Scientist: The target is PTS sugar transporter subunit IIA from Lactobacillus.

Target sequence: MKILITTHGNMAKGIYSSYQMLAGSNNQIKYLGLSPDDTGQFKKELAHIIDQETNDLLILCDIKGGSPYNECFAKYLQNPQKIRVVAGLNLPMLLEVGLSLTSKPSLDEITDLAEKFGKEGVCVAKETADTNQDIEF

Starting binder: MSERNRREIEHLQYLVEVLAEYARRARASGGEEAFRYRTRADVIFGHLARVHKAVLERVLAPGRDDPGLREALRELREAAEAALRLRQ

The two are predicted to dock like this:
Amino acid sequence: MKILITTHGNMAKGIYSSYQMLAGSNNQIKYLGLSPDDTGQFKKELAHIIDQETNDLLILCDIKGGSPYNECFAKYLQNPQKIRVVAGLNLPMLLEVGLSLTSKPSLDEITDLAEKFGKEGVCVAKETADTNQDIEF
Amino acid sequence: MSERNRREIEHLQYLVEVLAEYARRARASGGEEAFRYRTRADVIFGHLARVHKAVLERVLAPGRDDPGLREALRELREAAEAALRLRQ
């Protein structure tokens, strides 16, 4: 299984850089950012990456309805057994799916992890009396 | 034990070994290298805790309680906590 990060601008490169800092390099993760200067080249390169991939592919996009998302959703519709697309990428989402690749999850399993931990990774910091530790079992 | 539960237990066991190795490297090194390995140990521990909780919740669902699986998960939690302490 492979992960493709595709976003507007430099977010894809930046979020992978943060992943590397926290979890180390992962050859199963690729990224592609949409340059504002060449949408046509982006579409061709994205299609090439997806069409050449023979493994199951989890695609992580920044926002639903943007060009990266819409291009990938079209690819999902053509090959729903091998492709899943998740929007709303954040660093908690990427960390959890990236670290889970060694368990050899199914495409549906890793997609569920992405959604679950992407949502759980968004919280409001609150002052509460005697709060629990965040990383406790 | 289901195939998924077996894979996830094996994954947790592997992550405990990775955590212990990163913790040992953090303790044995200094400066930026120690910071990197300590950071990776902390991240692996957080991932372990989240996967462990997800597996435990599924195991404790009504009609699915498995005492042997619960004990394996408890042992993994204890091993992960012990491994994390090695970084200090």

Every structure and binding effect here, however plausible, is computed rather than measured.

What happens if the binder's second helix takes Arg40 to Met, His47 to Tyr and Arg50 to Ile?

Colleague: That candidate underperforms the starting design in silico. His47 hydrogen-bonded to the target's Glu96, and Arg50 formed a salt bridge with it while resting against Phe117. Removing those polar partners may be the cost, but the candidate has no reliable placement to confirm it.

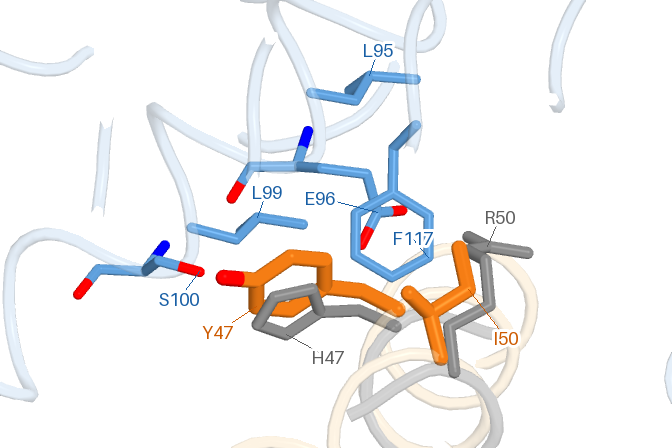
His47 to Tyr and Arg50 to Ile, overlaid on the earlier pose near target Glu96 and Phe117, with old side chains gray, new ones orange and target residues blue. Only one of the repeated predictions is pictured each time, with dashes for its possible hydrogen bonds; the text goes by what most predictions agree on, which may be fewer bonds.

Scientist: And Arg36 to Ile with Ile44 to Tyr, on the same helix?

Colleague: Predicted binding is much stronger, making this the running best. Ile44 only grazed the target's Leu99, whereas tyrosine lies against Leu99 and Ala23 and hydrogen-bonds to the Ala23 backbone. A ring tipped with a hydroxyl seems suited to this greasy patch beside accessible backbone. Ile36 just brushes target Met21, and binder Arg40 gains hydrogen bonds to the target's backbone at Gln20 and Met21. Neither change can be credited alone.

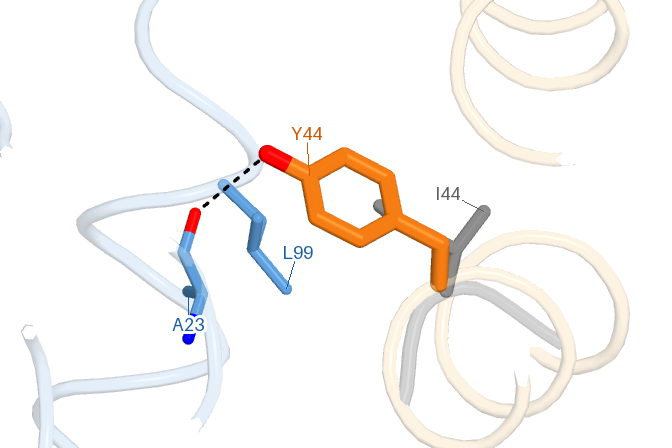
Ile44 to Tyr beside target Ala23 and Leu99.

Scientist: What about Arg7 to His in the first helix, with Gly46 to Asp and Ala49 to Val in the second?

Colleague: They are predicted to impair binding. Arg7 made a salt bridge with target Glu109 and bonded to the backbone of Ser103 and Lys104. Histidine, shorter and mostly neutral, keeps none of that. Binder positions 45, 48 and 49 also lose the target's Phe137, so either region could be responsible.

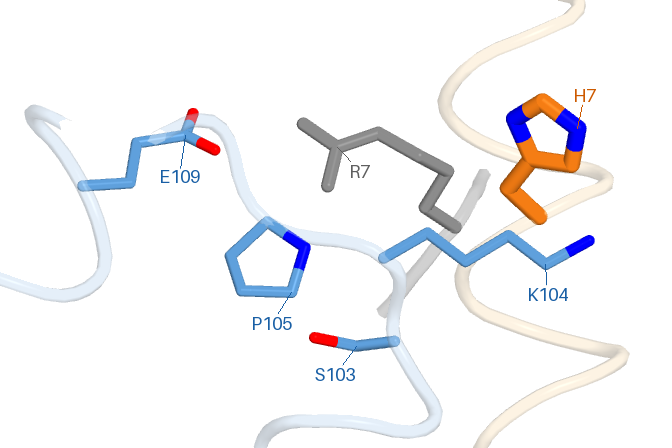
Arg7 to His near target Ser103, Lys104 and Glu109.

Scientist: How does Tyr14 to Asp fare, alongside the loop changes Pro62 to Glu and Arg64 to Lys?

Colleague: It comes out far behind in the prediction. The Tyr14 ring, on the first helix, leaned on target Thr102, and the small, charged aspartate loses that contact. The loop positions stay off the target, so I suspect the lost ring, though it isn't isolated.

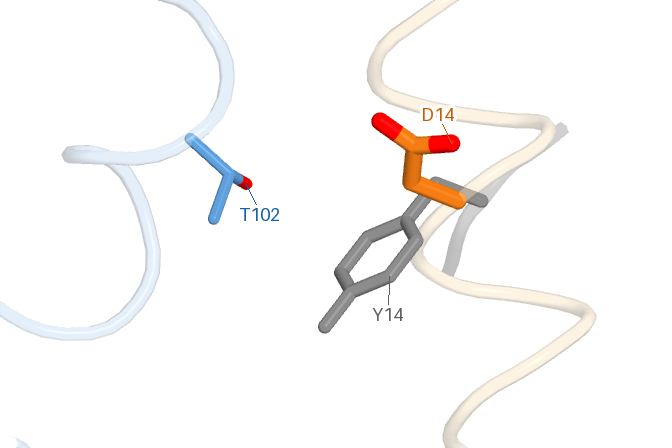
Tyr14 to Asp beside target Thr102.

Scientist: Suppose the second helix takes Arg40 to Trp, Gly46 to Trp and His52 to Ile.

Colleague: That is expected to reduce affinity sharply. Arg40 bonded to the target's backbone at Gln20 and Met21, Gly46 skimmed Ile135, and His52 lay against Phe137. The bulky tryptophans may not fit, but no dependable complex emerges to inspect.

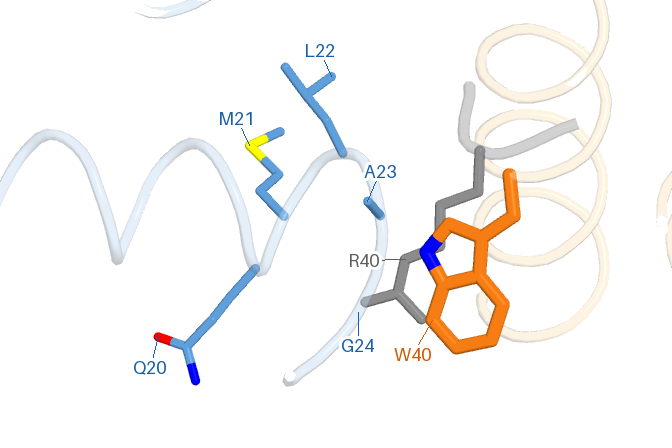
Arg40 to Trp beside target Gln20 through Gly24.

Scientist: And Arg40 to Asn, Tyr44 to His and Leu69 to Phe?

Colleague: Predicted binding is weaker. His44 preserves tyrosine's contacts, Asn40 bonds to the target's backbone at Met21 and Leu22, and position 69, in the third helix, remains uninvolved. Farther away, binder Arg4 loses its salt bridge to Glu109 and Arg7 its backbone bonds. Perhaps the shorter side chains seat the binder differently.

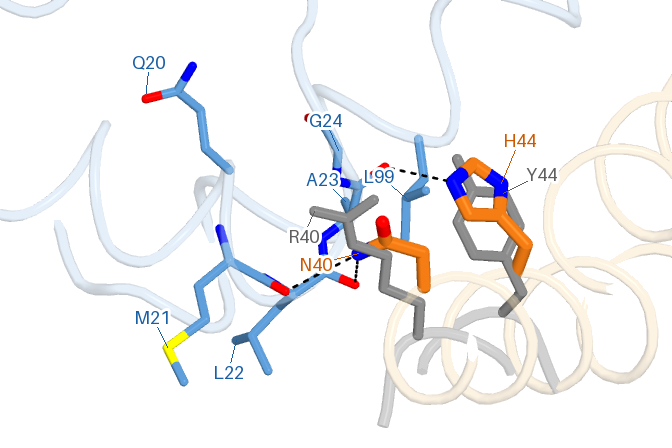
Arg40 to Asn and Tyr44 to His near target Gln20 through Gly24 and Leu99.

Scientist: What of Arg40 to Val with Arg77 to Lys?

Colleague: The pair underperforms badly in silico. Valine's side chain cannot donate the hydrogen bonds Arg40 made, and Arg77, on the third helix, had rested against target Phe137. Either could matter, since the new binding position is uncertain.

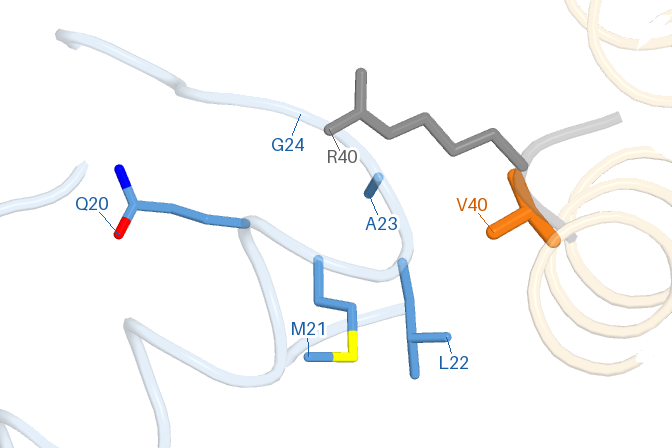
Arg40 to Val beside target Gln20 through Gly24.

Scientist: How about Leu48 to Phe and Leu56 to Arg in the second helix?

Colleague: Predicted binding is essentially unchanged, so neither is kept. Phe48 meets target Phe137 as leucine did, while Arg56 newly reaches Phe137 and the Glu136 backbone. Those gains may be offset as binder Phe35 leaves Met21 and binder Ala80 leaves Phe137.

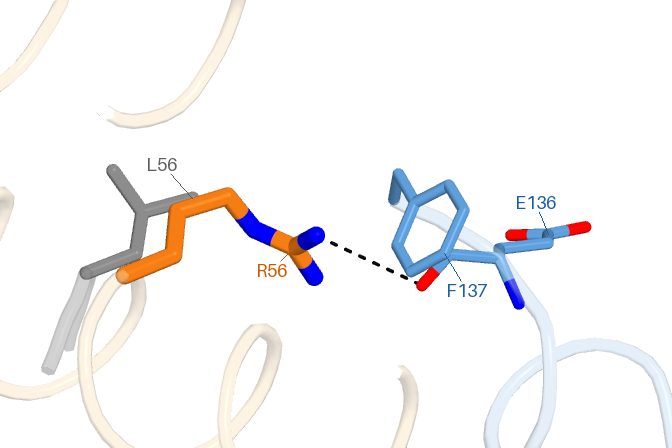
Leu56 to Arg near target Glu136 and Phe137.

Scientist: Take Glu3 to Asp, Arg40 to Gln and Glu75 to Leu, one in each helix.

Colleague: Together they are predicted to impair binding severely. Positions 3 and 75 have no lasting target contact. Gln40 retains the bond to the target's Met21 backbone but loses Gln20 and Ala23, and binder Arg50 sits less snugly against Glu96. Arginine's reach and charge may better suit the end of the target helix carrying Met21, since backbone carbonyls tend to be exposed at such ends.

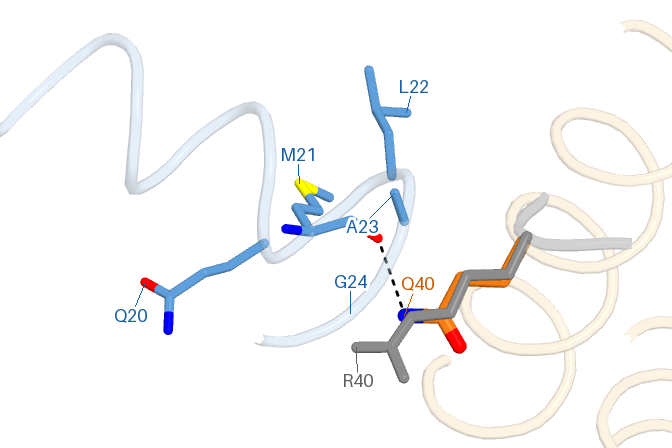
Arg40 to Gln beside target Gln20 through Gly24.

Scientist: What does Ala80 to Gly do alone, in the third helix?

Colleague: It comes out level in the prediction and isn't carried forward. Removing the methyl group gives up contact with target Phe137. Binder His11 meanwhile gains target Ser100 and a bond to the Leu99 backbone, which may compensate.

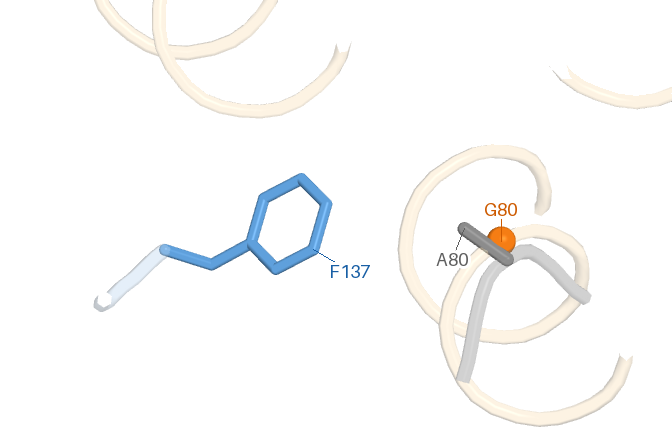
Ala80 to Gly beside target Phe137.

Scientist: What follows from Arg4 to Trp, Arg40 to Phe and Arg50 to His?

Colleague: Predicted binding is far weaker. Arg4, on the first helix, formed a salt bridge with target Glu109, Arg50 formed one with Glu96, and Arg40 bonded to the target's backbone. Trading three positive charges for largely neutral rings probably forfeits those links, though the model cannot place this binder with any certainty.

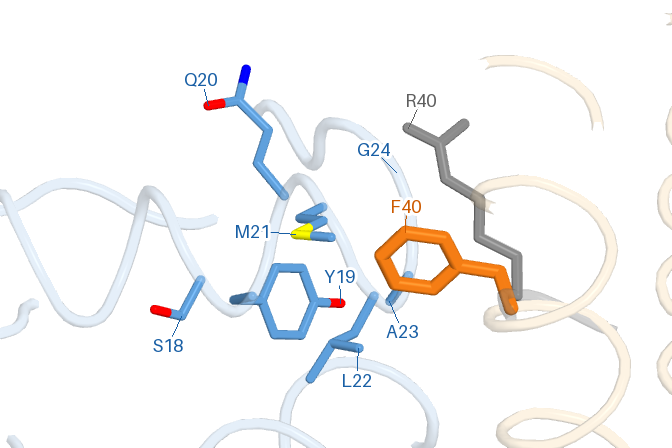
Arg40 to Phe, overlaid on the earlier pose beside target Ser18 through Gly24.

Scientist: And the binder's own Ala23 to Arg, with Ala41 to Phe and Leu48 to Phe?

Colleague: This candidate outperforms the running best in silico and replaces it. The contacts don't explain why. Arg23 in the first helix and Phe41 in the second stay clear of the target, Phe48 keeps leucine's contact with target Phe137, and binder Arg40 actually loses its backbone bonds.

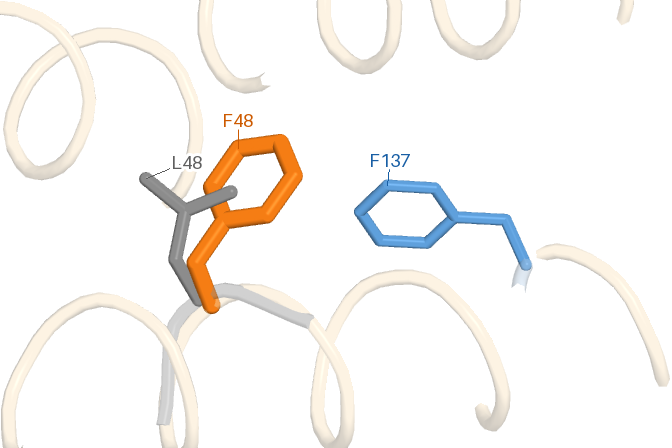
Leu48 to Phe beside target Phe137.

Scientist: What does Ala80 to Gly do on this background?

Colleague: Here it is expected to enhance affinity, and it joins the running best. Ala80 no longer had a lasting target contact, while glycine lightly brushes Ile135 and Phe137. The target's tail shifts: binder positions 45, 48 and 49 let go of Phe137, with Phe48 taking up Ile135 and Ala49 meeting Gln133. Losing the methyl may make room for that arrangement. Since the same change was neutral before, its value seems to depend on the surrounding residues.

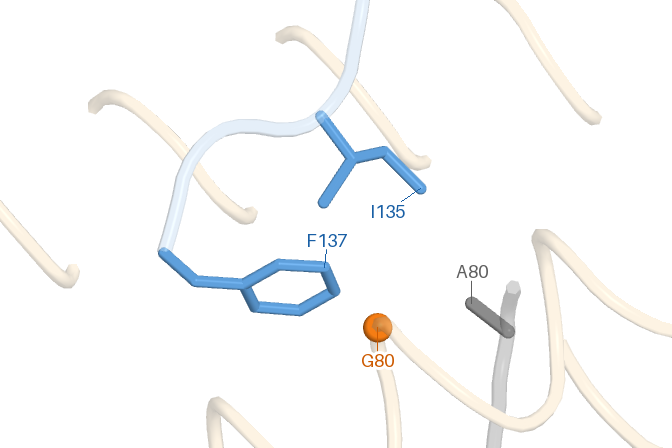
Ala80 to Gly near target Ile135 and Phe137, with the previous binder overlaid on the new pose.

Scientist: How does His11 to Tyr fare by itself, in the first helix?

Colleague: It comes out behind in the prediction. Tyrosine keeps the bond to the target's Leu99 backbone and the contact with Ser103, but merely leans on Thr102, where histidine made a hydrogen bond. Binder Arg7 and Tyr44 also lose bonds to the target's backbone. The compact histidine ring appears to fit this polar spot better.

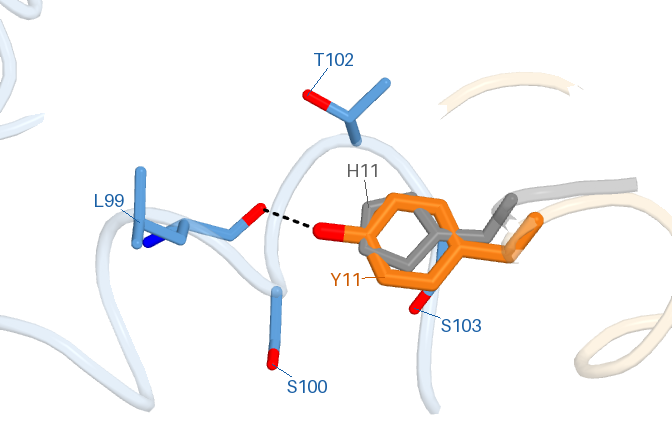
His11 to Tyr near target Leu99, Ser100, Thr102 and Ser103.

Scientist: And His11 to Leu, Arg40 to Trp and Arg87 to Lys?

Colleague: They are expected to reduce affinity greatly. Leucine's side chain cannot make the hydrogen bonds His11 had with target Leu99 and Thr102, and tryptophan may be too bulky where Arg40 reached the Gln20 backbone. Arg87, in the third helix, had no regular target partner. With no trustworthy placement for the candidate, these remain inferences.

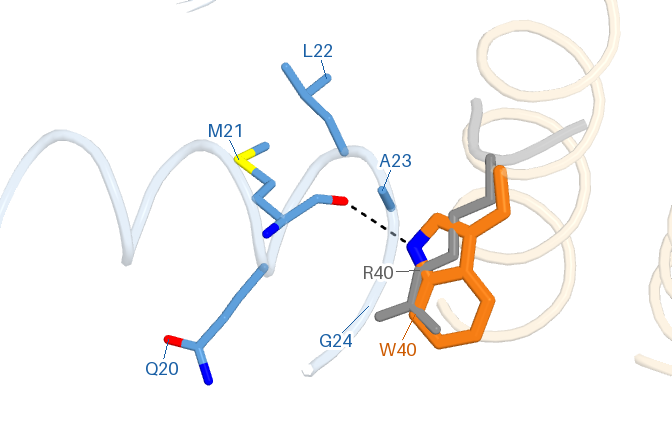
Arg40 to Trp beside target Gln20 through Gly24.

Scientist: What about Tyr44 to Ile, Phe48 to Leu and Leu56 to Arg?

Colleague: That roughly ties in silico, so the running best stands. Ile44 holds target Leu99 but loses Ala23, Leu48 meets Phe137 in place of Ile135, and Arg56 finds no lasting partner. Binder Arg40 regains target Met21 and Leu22, and binder Phe45 regains Phe137, which may balance the losses. Tyrosine at 44 therefore looks replaceable in this combination.

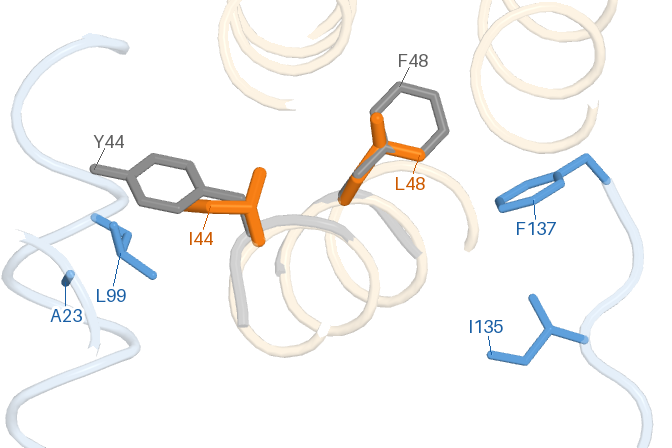
Tyr44 to Ile and Phe48 to Leu near target Ala23, Leu99, Ile135 and Phe137.

Scientist: Which design is best overall?

Colleague: The one carrying Ala23 to Arg, Arg36 to Ile, Ala41 to Phe, Ile44 to Tyr, Leu48 to Phe and Ala80 to Gly. Its predicted binding is far stronger than the starting design's, and its interface is modelled with confidence.

Final binder: MSERNRREIEHLQYLVEVLAEYRRRARASGGEEAFIYRTRFDVYFGHFARVHKAVLERVLAPGRDDPGLREALRELREAGEAALRLRQ

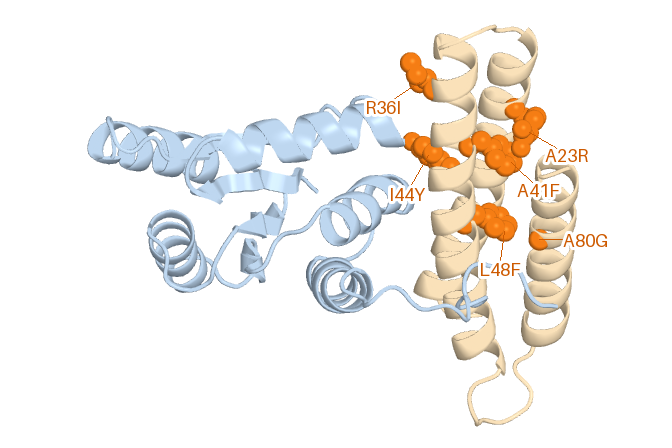
The whole final complex, with the target pale blue, the binder pale orange and side chains that differ from the start as orange spheres.

Scientist: So what does this target want from a binder?

Colleague: The predictions favor arginines facing its acidic residues, at binder positions 4 and 7 for Glu109 and at 50 for Glu96, where binder His47 adds a hydrogen bond. They also favor Arg40 beside the target's backbone near Gln20. Every candidate replacing it falls behind, although each carries other changes too. Around target Thr102, they prefer a compact hydrogen-bonding histidine at 11 and, probably, a ring at 14.

The target's greasy patches take hydrophobic side chains. Binder Val43 covers Leu22, and Tyr44 spans Ala23 and Leu99, though isoleucine serves in one combination. Binder Phe45, Phe48, His52 and Leu84 receive the target's tail at Ile135 and Phe137, with Gly80 helping in that setting.

The predictions argue against trading those arginines for short or bulky neutral residues, putting aspartate at 14, or giving up the hydrogen bond from position 11 to target Thr102.